# Editing a nanobody against a DUF306 protein

The target is a DUF306 domain-containing protein from Hydrogenovibrio.

Target sequence: MLSMLSIAWLSACQFSPATSEAHAAELPEIHAPDEQMEKHLASHLWQLTAFFGQNIPTTGTTNLNFMPQNKSISGSAGCNRYFGSYTLHQDKLSFSQLGSTKMMCMDMTEEDAFFKRIGQVTRFKLNDDILTLFDRDMPVMQFTAQAKSNSH

Starting nanobody, numbered sequentially along its chain: EVQLVESGGGLVQPGGSLRLSCAASGFTISSSYMSWVRQAPGKGLEWIGRIDTGGSTSYNPSLKSLVTISRDNSKNTLYLQMNSLRAEDTATYYCAKVTPGENGGYQIIFMDYWGQGTTVTVSS

Here is the predicted structure of the unmutated complex.
Amino acid sequence: MLSMLSIAWLSACQFSPATSEAHAAELPEIHAPDEQMEKHLASHLWQLTAFFGQNIPTTGTTNLNFMPQNKSISGSAGCNRYFGSYTLHQDKLSFSQLGSTKMMCMDMTEEDAFFKRIGQVTRFKLNDDILTLFDRDMPVMQFTAQAKSNSH
Amino acid sequence: EVQLVESGGGLVQPGGSLRLSCAASGFTISSSYMSWVRQAPGKGLEWIGRIDTGGSTSYNPSLKSLVTISRDNSKNTLYLQMNSLRAEDTATYYCAKVTPGENGGYQIIFMDYWGQGTTVTVSS
């Protein structure tokens, strides 16, 4: 009867370097995902659907709109309108120069949490219609895409 | 009563220049932070810049080369000078009396009062 051969296999690192490890350093053509990311972000109105780390409910009234022409943001936060600026590079995203109207809403909890967290954002992830914003490695807010209105 | 009245808007050709005015009453503009903001048709509010009580200015970086904020304290009037105007600068322009604030270590600007606006149309 046939005997089984014993083969000793050396455990080696199975990680081969990706052949394209340095290609991300090429000039900004189709390898410049910033422009494609901005186009995707700007094509939707982003509705706030979750806060992370605290049990803060969302009402569907807070949103985020990207205007890449001047690197601006705008939207509603509770009963107030707001604006600001953004910078975006790769997965890095930050907001600055925030301003808003100053109306006293019936419940300020969502608005206050939104403004606090929008000021903390340093990174993002975008997966189809879900935008997740991060303070470093900690997710802070999640948005779901909605079609922008094309009517007046 | 605080009141802000913007004026000086109108039709201008691309590449042109325009100076907007904001006449203030009910307060002294040099004792307040003042801002210019705009809203293009179908778009959200966009910050242009601010002047503080000491006369120091700060601007939206994307607009800094195109705009200058100044004031004439003797006339209680704020100005926005705009140069090299483009079709994308078509908007209603508002001046605002603003209050700086803080939220989580980040500054936010509150618009306490703002005017009815003046409309600028950049078109050939």

Structures and binding changes alike are computed predictions for each variant, not measurements.

1. Should Y106F with D112N be considered a gain-of-binding variant? Result: No, it is predicted to lose binding. In the binder's CDR3 loop, Y106 rests against target G119, and binder D112 grazes target K102. The edits remove a hydroxyl and a negative charge, but the variant cannot be placed reliably, and neither edit can be singled out. The starting design remains the parent.

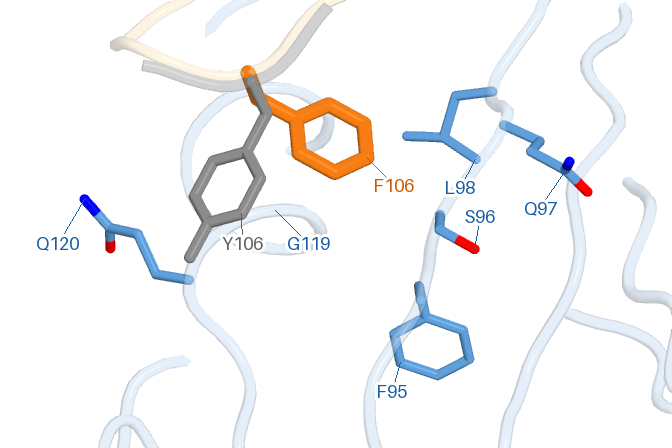
Y106F near target F95 to L98, G119 and Q120, with the old side chain gray, the new one orange and target residues blue. Throughout, dashed lines are the polar contacts of just the one model drawn; the description keeps to bonds found in a majority of the models.

2. Does N103D leave the target bound more firmly than the parent does? Result: No, less firmly, as modelled. In the parent, N103 of CDR3 lies against target F115. The variant's placement is uncertain, though a charged carboxylate may be a poor neighbor for that aromatic ring. The edit is dropped.

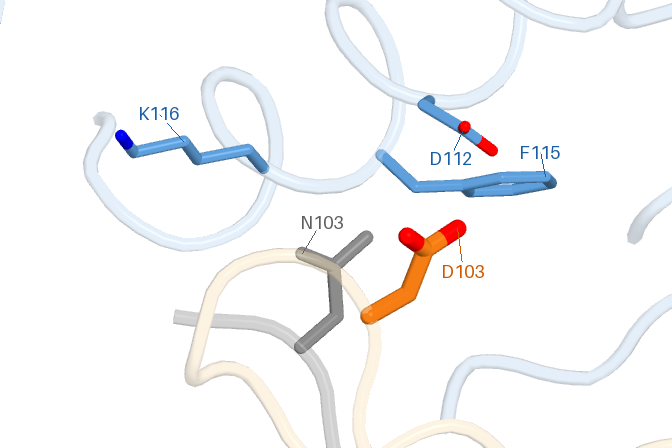
N103D with target D112, F115 and K116.

3. Is M111F a help, a hindrance, or neither for binding? Result: A predicted hindrance. Binder M111, in CDR3, touches target F83 and forms a backbone hydrogen bond with target S100. No dependable arrangement emerges for the variant; a rigid ring may fit less easily than flexible methionine. The parent stays.

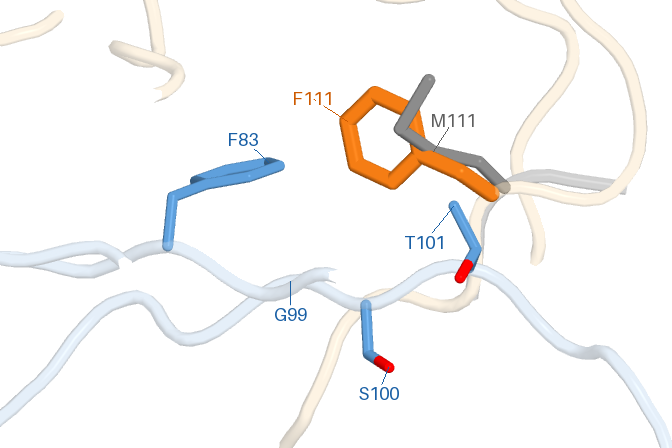
M111F with target F83, G99, S100 and T101.

4. Does I108L with F110G count as a gain of binding? Result: No, predicted binding falls sharply. In the parent's CDR3, I108 nestles against target L98, G99 and F115, while F110 lies along target K102. One edit shifts a branch point; the other removes a ring and may loosen the loop. The new contacts are uncertain, and both edits are dropped.

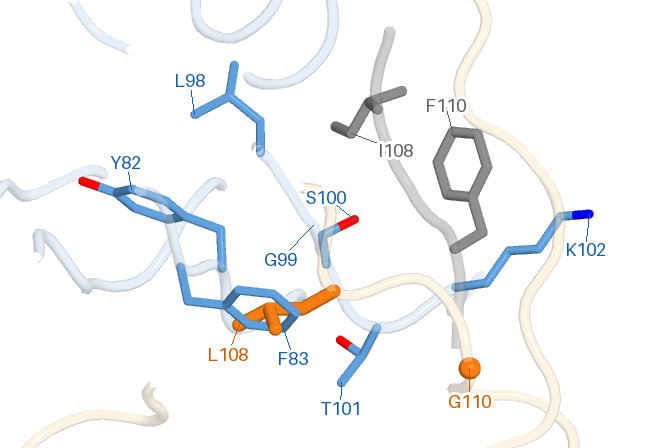
I108L and F110G laid onto the parent's pose, near target F83 and L98 to K102.

5. Is the target held more firmly with M111N? Result: No, far less firmly, by prediction. The variant has no reliable placement, but short, polar asparagine probably cannot replace methionine's nonpolar contact with target F83. Methionine stays.

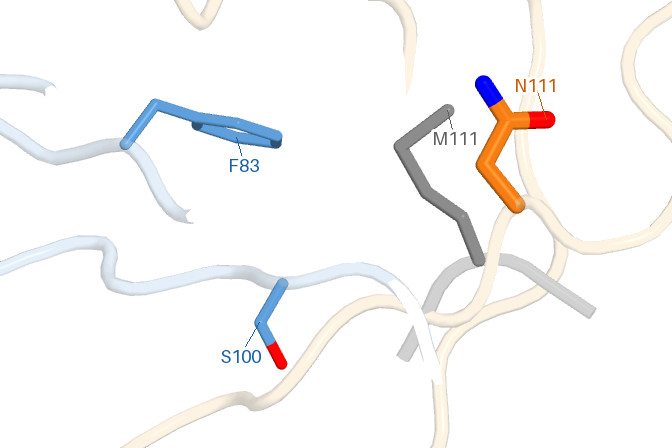
M111N with target F83 and S100.

6. What is the verdict on N103M: help, hindrance, or neither? Result: A help to predicted binding. Methionine keeps asparagine's contact with target F115 and also reaches target D112 in the same helical region. Elsewhere, binder N60 gains a hydrogen bond to target S72. A longer, nonpolar side chain seems to suit this aromatic surface better than asparagine or aspartate. This variant becomes the parent.

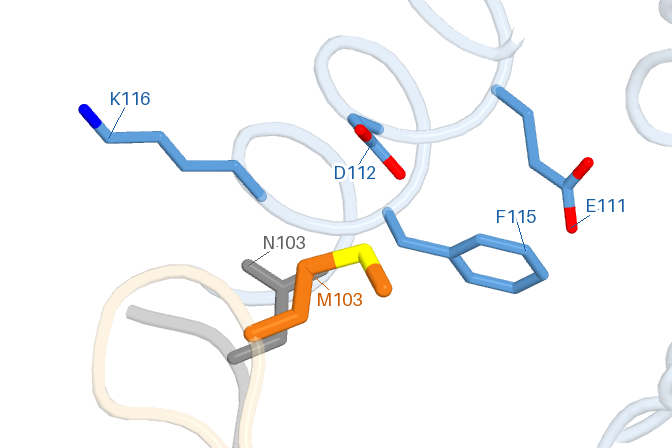
N103M with target E111, D112, F115 and K116.

7. Should G104R with F110H be considered a gain of binding? Result: No, a large loss is predicted. In the parent's CDR3, G104 only brushes target K116, and F110 leans on target K102. Arginine could repel the first lysine, and polar histidine could cover the second less well, but without a trustworthy structure these remain guesses. Neither edit is kept.

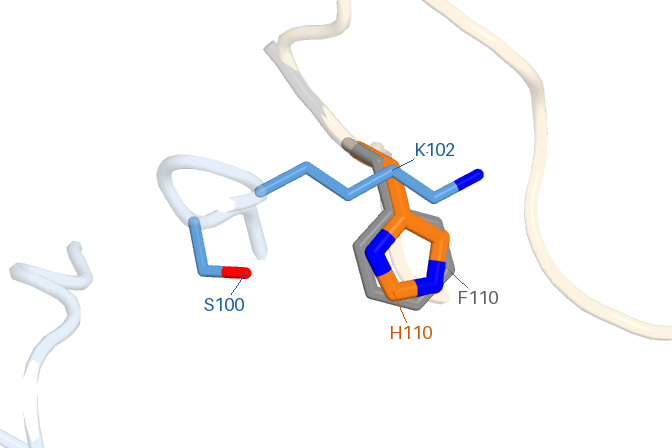
F110H with target S100 and K102.

8. With binder M103 in place, does M111F hold the target more firmly than the parent does? Result: No, less firmly in the prediction. Phenylalanine retains both the contact with target F83 and the backbone hydrogen bond to target S100, so the contacts do not explain the loss. The parent is unchanged.

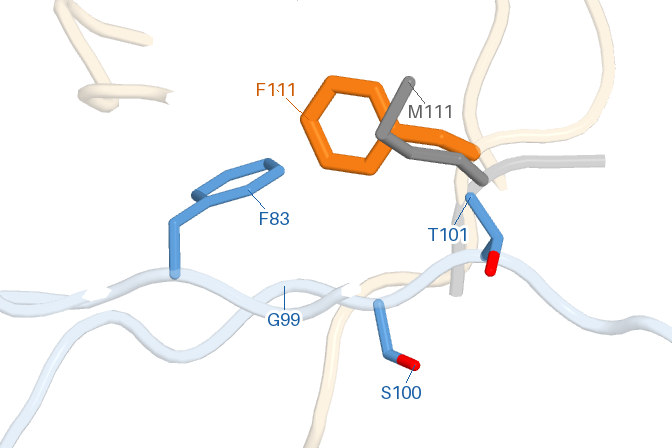
M111F beside target F83 and G99 to T101.

9. Is I108M with F110E a help, a hindrance, or neither? Result: A hindrance to modelled binding. Binder M108 keeps isoleucine's contacts with target L98 and F115 and adds G99 and S100. Binder E110 stays against target K102 and forms a salt bridge with it. Binder Y106 gains a hydrogen bond to the target F95 backbone, while binder N60 loses its bond to target S72. The salt bridge may not repay the loss of the ring, though the edits cannot be judged separately. Both are dropped.

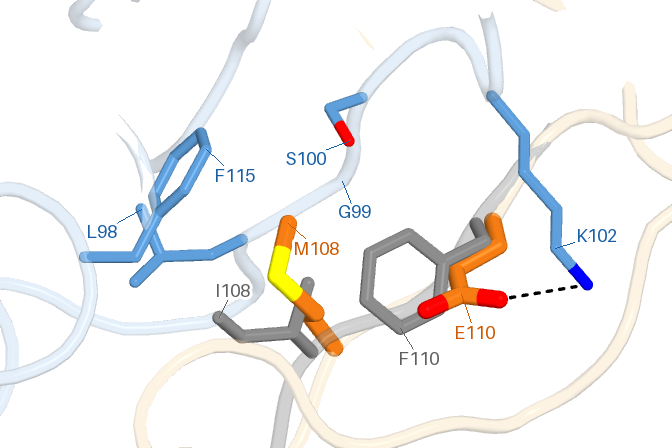
I108M and F110E with target L98, G99, S100, K102 and F115.

10. Is Y106M a gain-of-binding edit? Result: Yes, it is predicted to gain binding. Where tyrosine rests on target G119, methionine also reaches target L98 and F115, and binder F110 adds a contact with target S100. The flexible chain plausibly settles into this nonpolar patch more easily than a ring. The edit joins the parent.

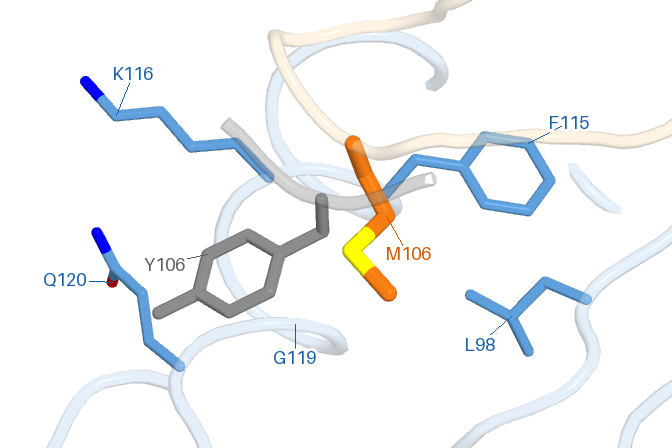
Y106M with target L98, F115, K116, G119 and Q120.

11. Does I108H leave the target bound more firmly? Result: Yes, more firmly, as computed. Histidine preserves isoleucine's contacts with target L98, G99 and F115 and adds hydrogen bonds to the side chain and backbone of target S100. It seems suited to this border between nonpolar and polar surface. Nearby, binder M106 gains contact with target S96, and binder M111 with target S100 and T101. Binder M103 loses target E111 and D112, and binder F110 loses target S100. The edit is carried forward.

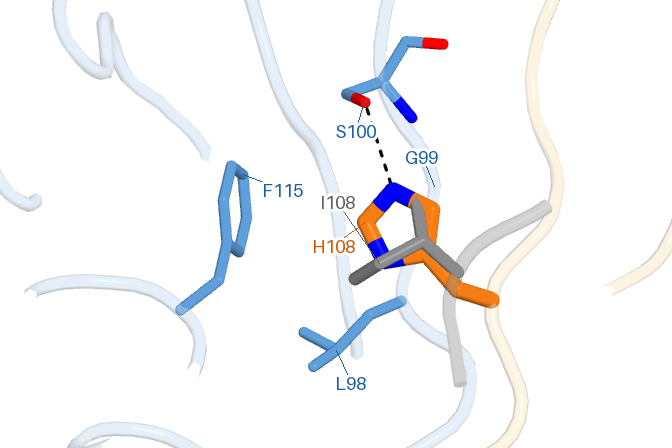
I108H with target L98, G99, S100 and F115.

12. What is the verdict on F110L: help, hindrance, or neither? Result: A predicted hindrance. Leucine still touches target K102, while binder H108 loses its bond to the target S100 backbone. An aromatic face can attract lysine's positive charge in a way leucine cannot, which may account for the difference. Phenylalanine stays.

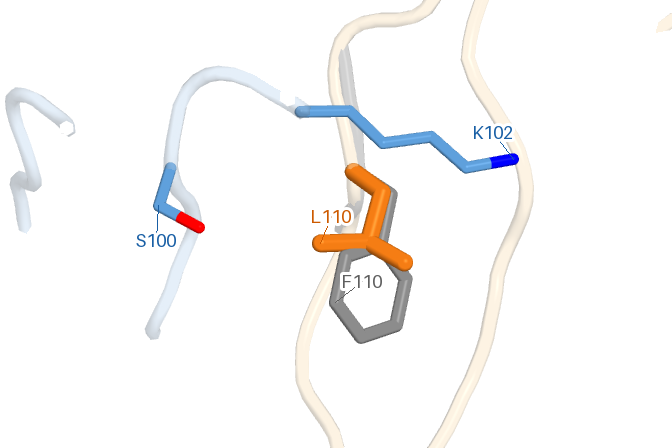
F110L with target S100 and K102.

13. Should G104D with M106K be considered a gain-of-binding variant? Result: No, predicted binding drops steeply. Binder D104 now presses against target K116, which glycine only skims. Binder K106 keeps target G119 but loses methionine's contacts with target S96 and L98. A charge on that largely nonpolar patch may be costly, though aspartate could also strain the loop. Both edits are discarded.

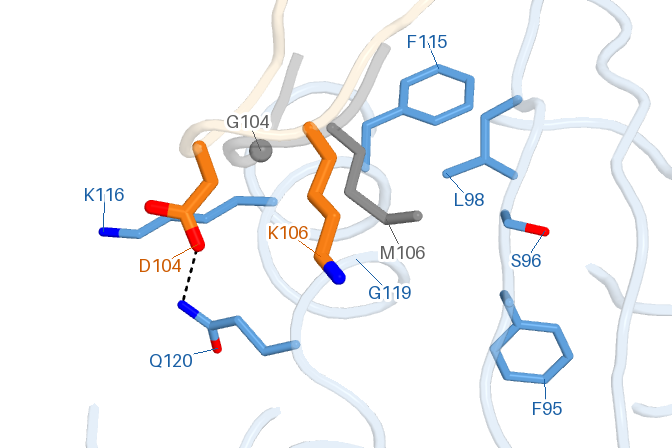
M106K and G104D with target S96, L98, F115, K116 and G119.

14. Is the target held more firmly with M111W? Result: No, far less firmly, as modelled. Tryptophan keeps the contacts with target F83 and S100, including the backbone bond, but loses target T101, and binder M106 loses target S96. These modest shifts hardly explain so large a drop; the bulky ring may simply fit poorly. The parent stays.

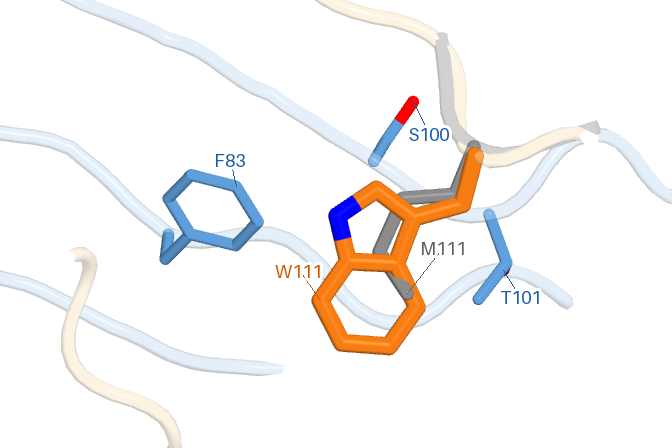
M111W with target F83, S100 and T101.

15. Is M106V with I109D a help, a hindrance, or neither? Result: A help to predicted binding. Valine touches target S96, L98 and G119 as methionine does, and D109 in CDR3 keeps isoleucine's backbone hydrogen bonds with target L98 and S100. Binder Q107 gains a backbone bond with target L98, while binder H108 loses its bond to the target S100 backbone and binder M111 loses target T101. Valine favors extended backbones and may improve the pairing, but neither edit can take sole credit. Both are kept.

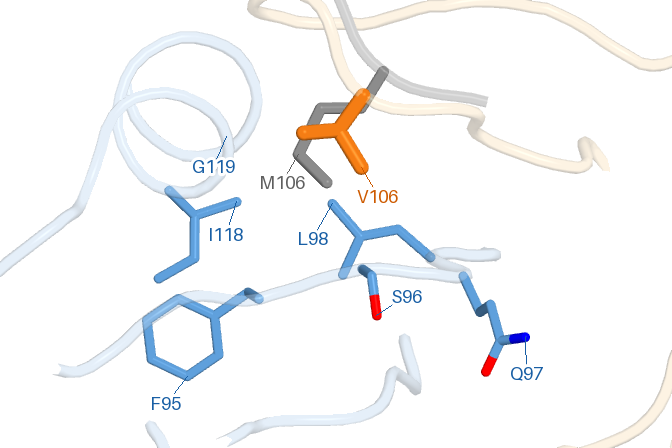
M106V with target F95 to L98, I118 and G119.

The best design carries N103M, Y106V, I108H and I109D, and is predicted to bind far better than the start, with a confidently modelled interface.

Final sequence: EVQLVESGGGLVQPGGSLRLSCAASGFTISSSYMSWVRQAPGKGLEWIGRIDTGGSTSYNPSLKSLVTISRDNSKNTLYLQMNSLRAEDTATYYCAKVTPGEMGGVQHDFMDYWGQGTTVTVSS

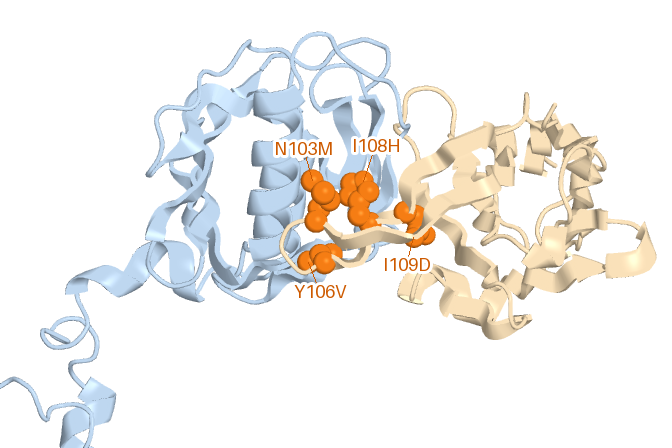
The whole final complex, with the target pale blue, the binder pale orange and side chains that differ from the start as orange spheres.

The predictions favor a CDR3 that pairs its backbone with the target strand from L98 to S100, through binder positions 107, 109 and 111. Around that pairing, they favor methionine at 103 against target F115, a nonaromatic, nonpolar residue at 106 against target L98 and G119, and histidine at 108, which both packs and hydrogen-bonds. Phenylalanine fares best at 110, beside target K102, and flexible methionine at 111, against target F83. Position 109 binds through its backbone and accepts aspartate, at least alongside V106.

The unedited framework supplies much of the remaining modelled interface. Binder V37, L45 and W47 cover target F83, binder W114 meets target T101, and binder Q39, E46, S62 and E88 form hydrogen bonds among target Q69, N70, S72 and R81. From CDR3, binder D112 adds a salt bridge to target K102.

The predictions disfavor aspartate at binder 103, leucine at 110, and aromatic rings or asparagine at 111. Charges at 104 or 106 and the other replacements at 110 also look risky, though they appear only in paired edits. Extra contacts alone, even a salt bridge, do not ensure better predicted binding.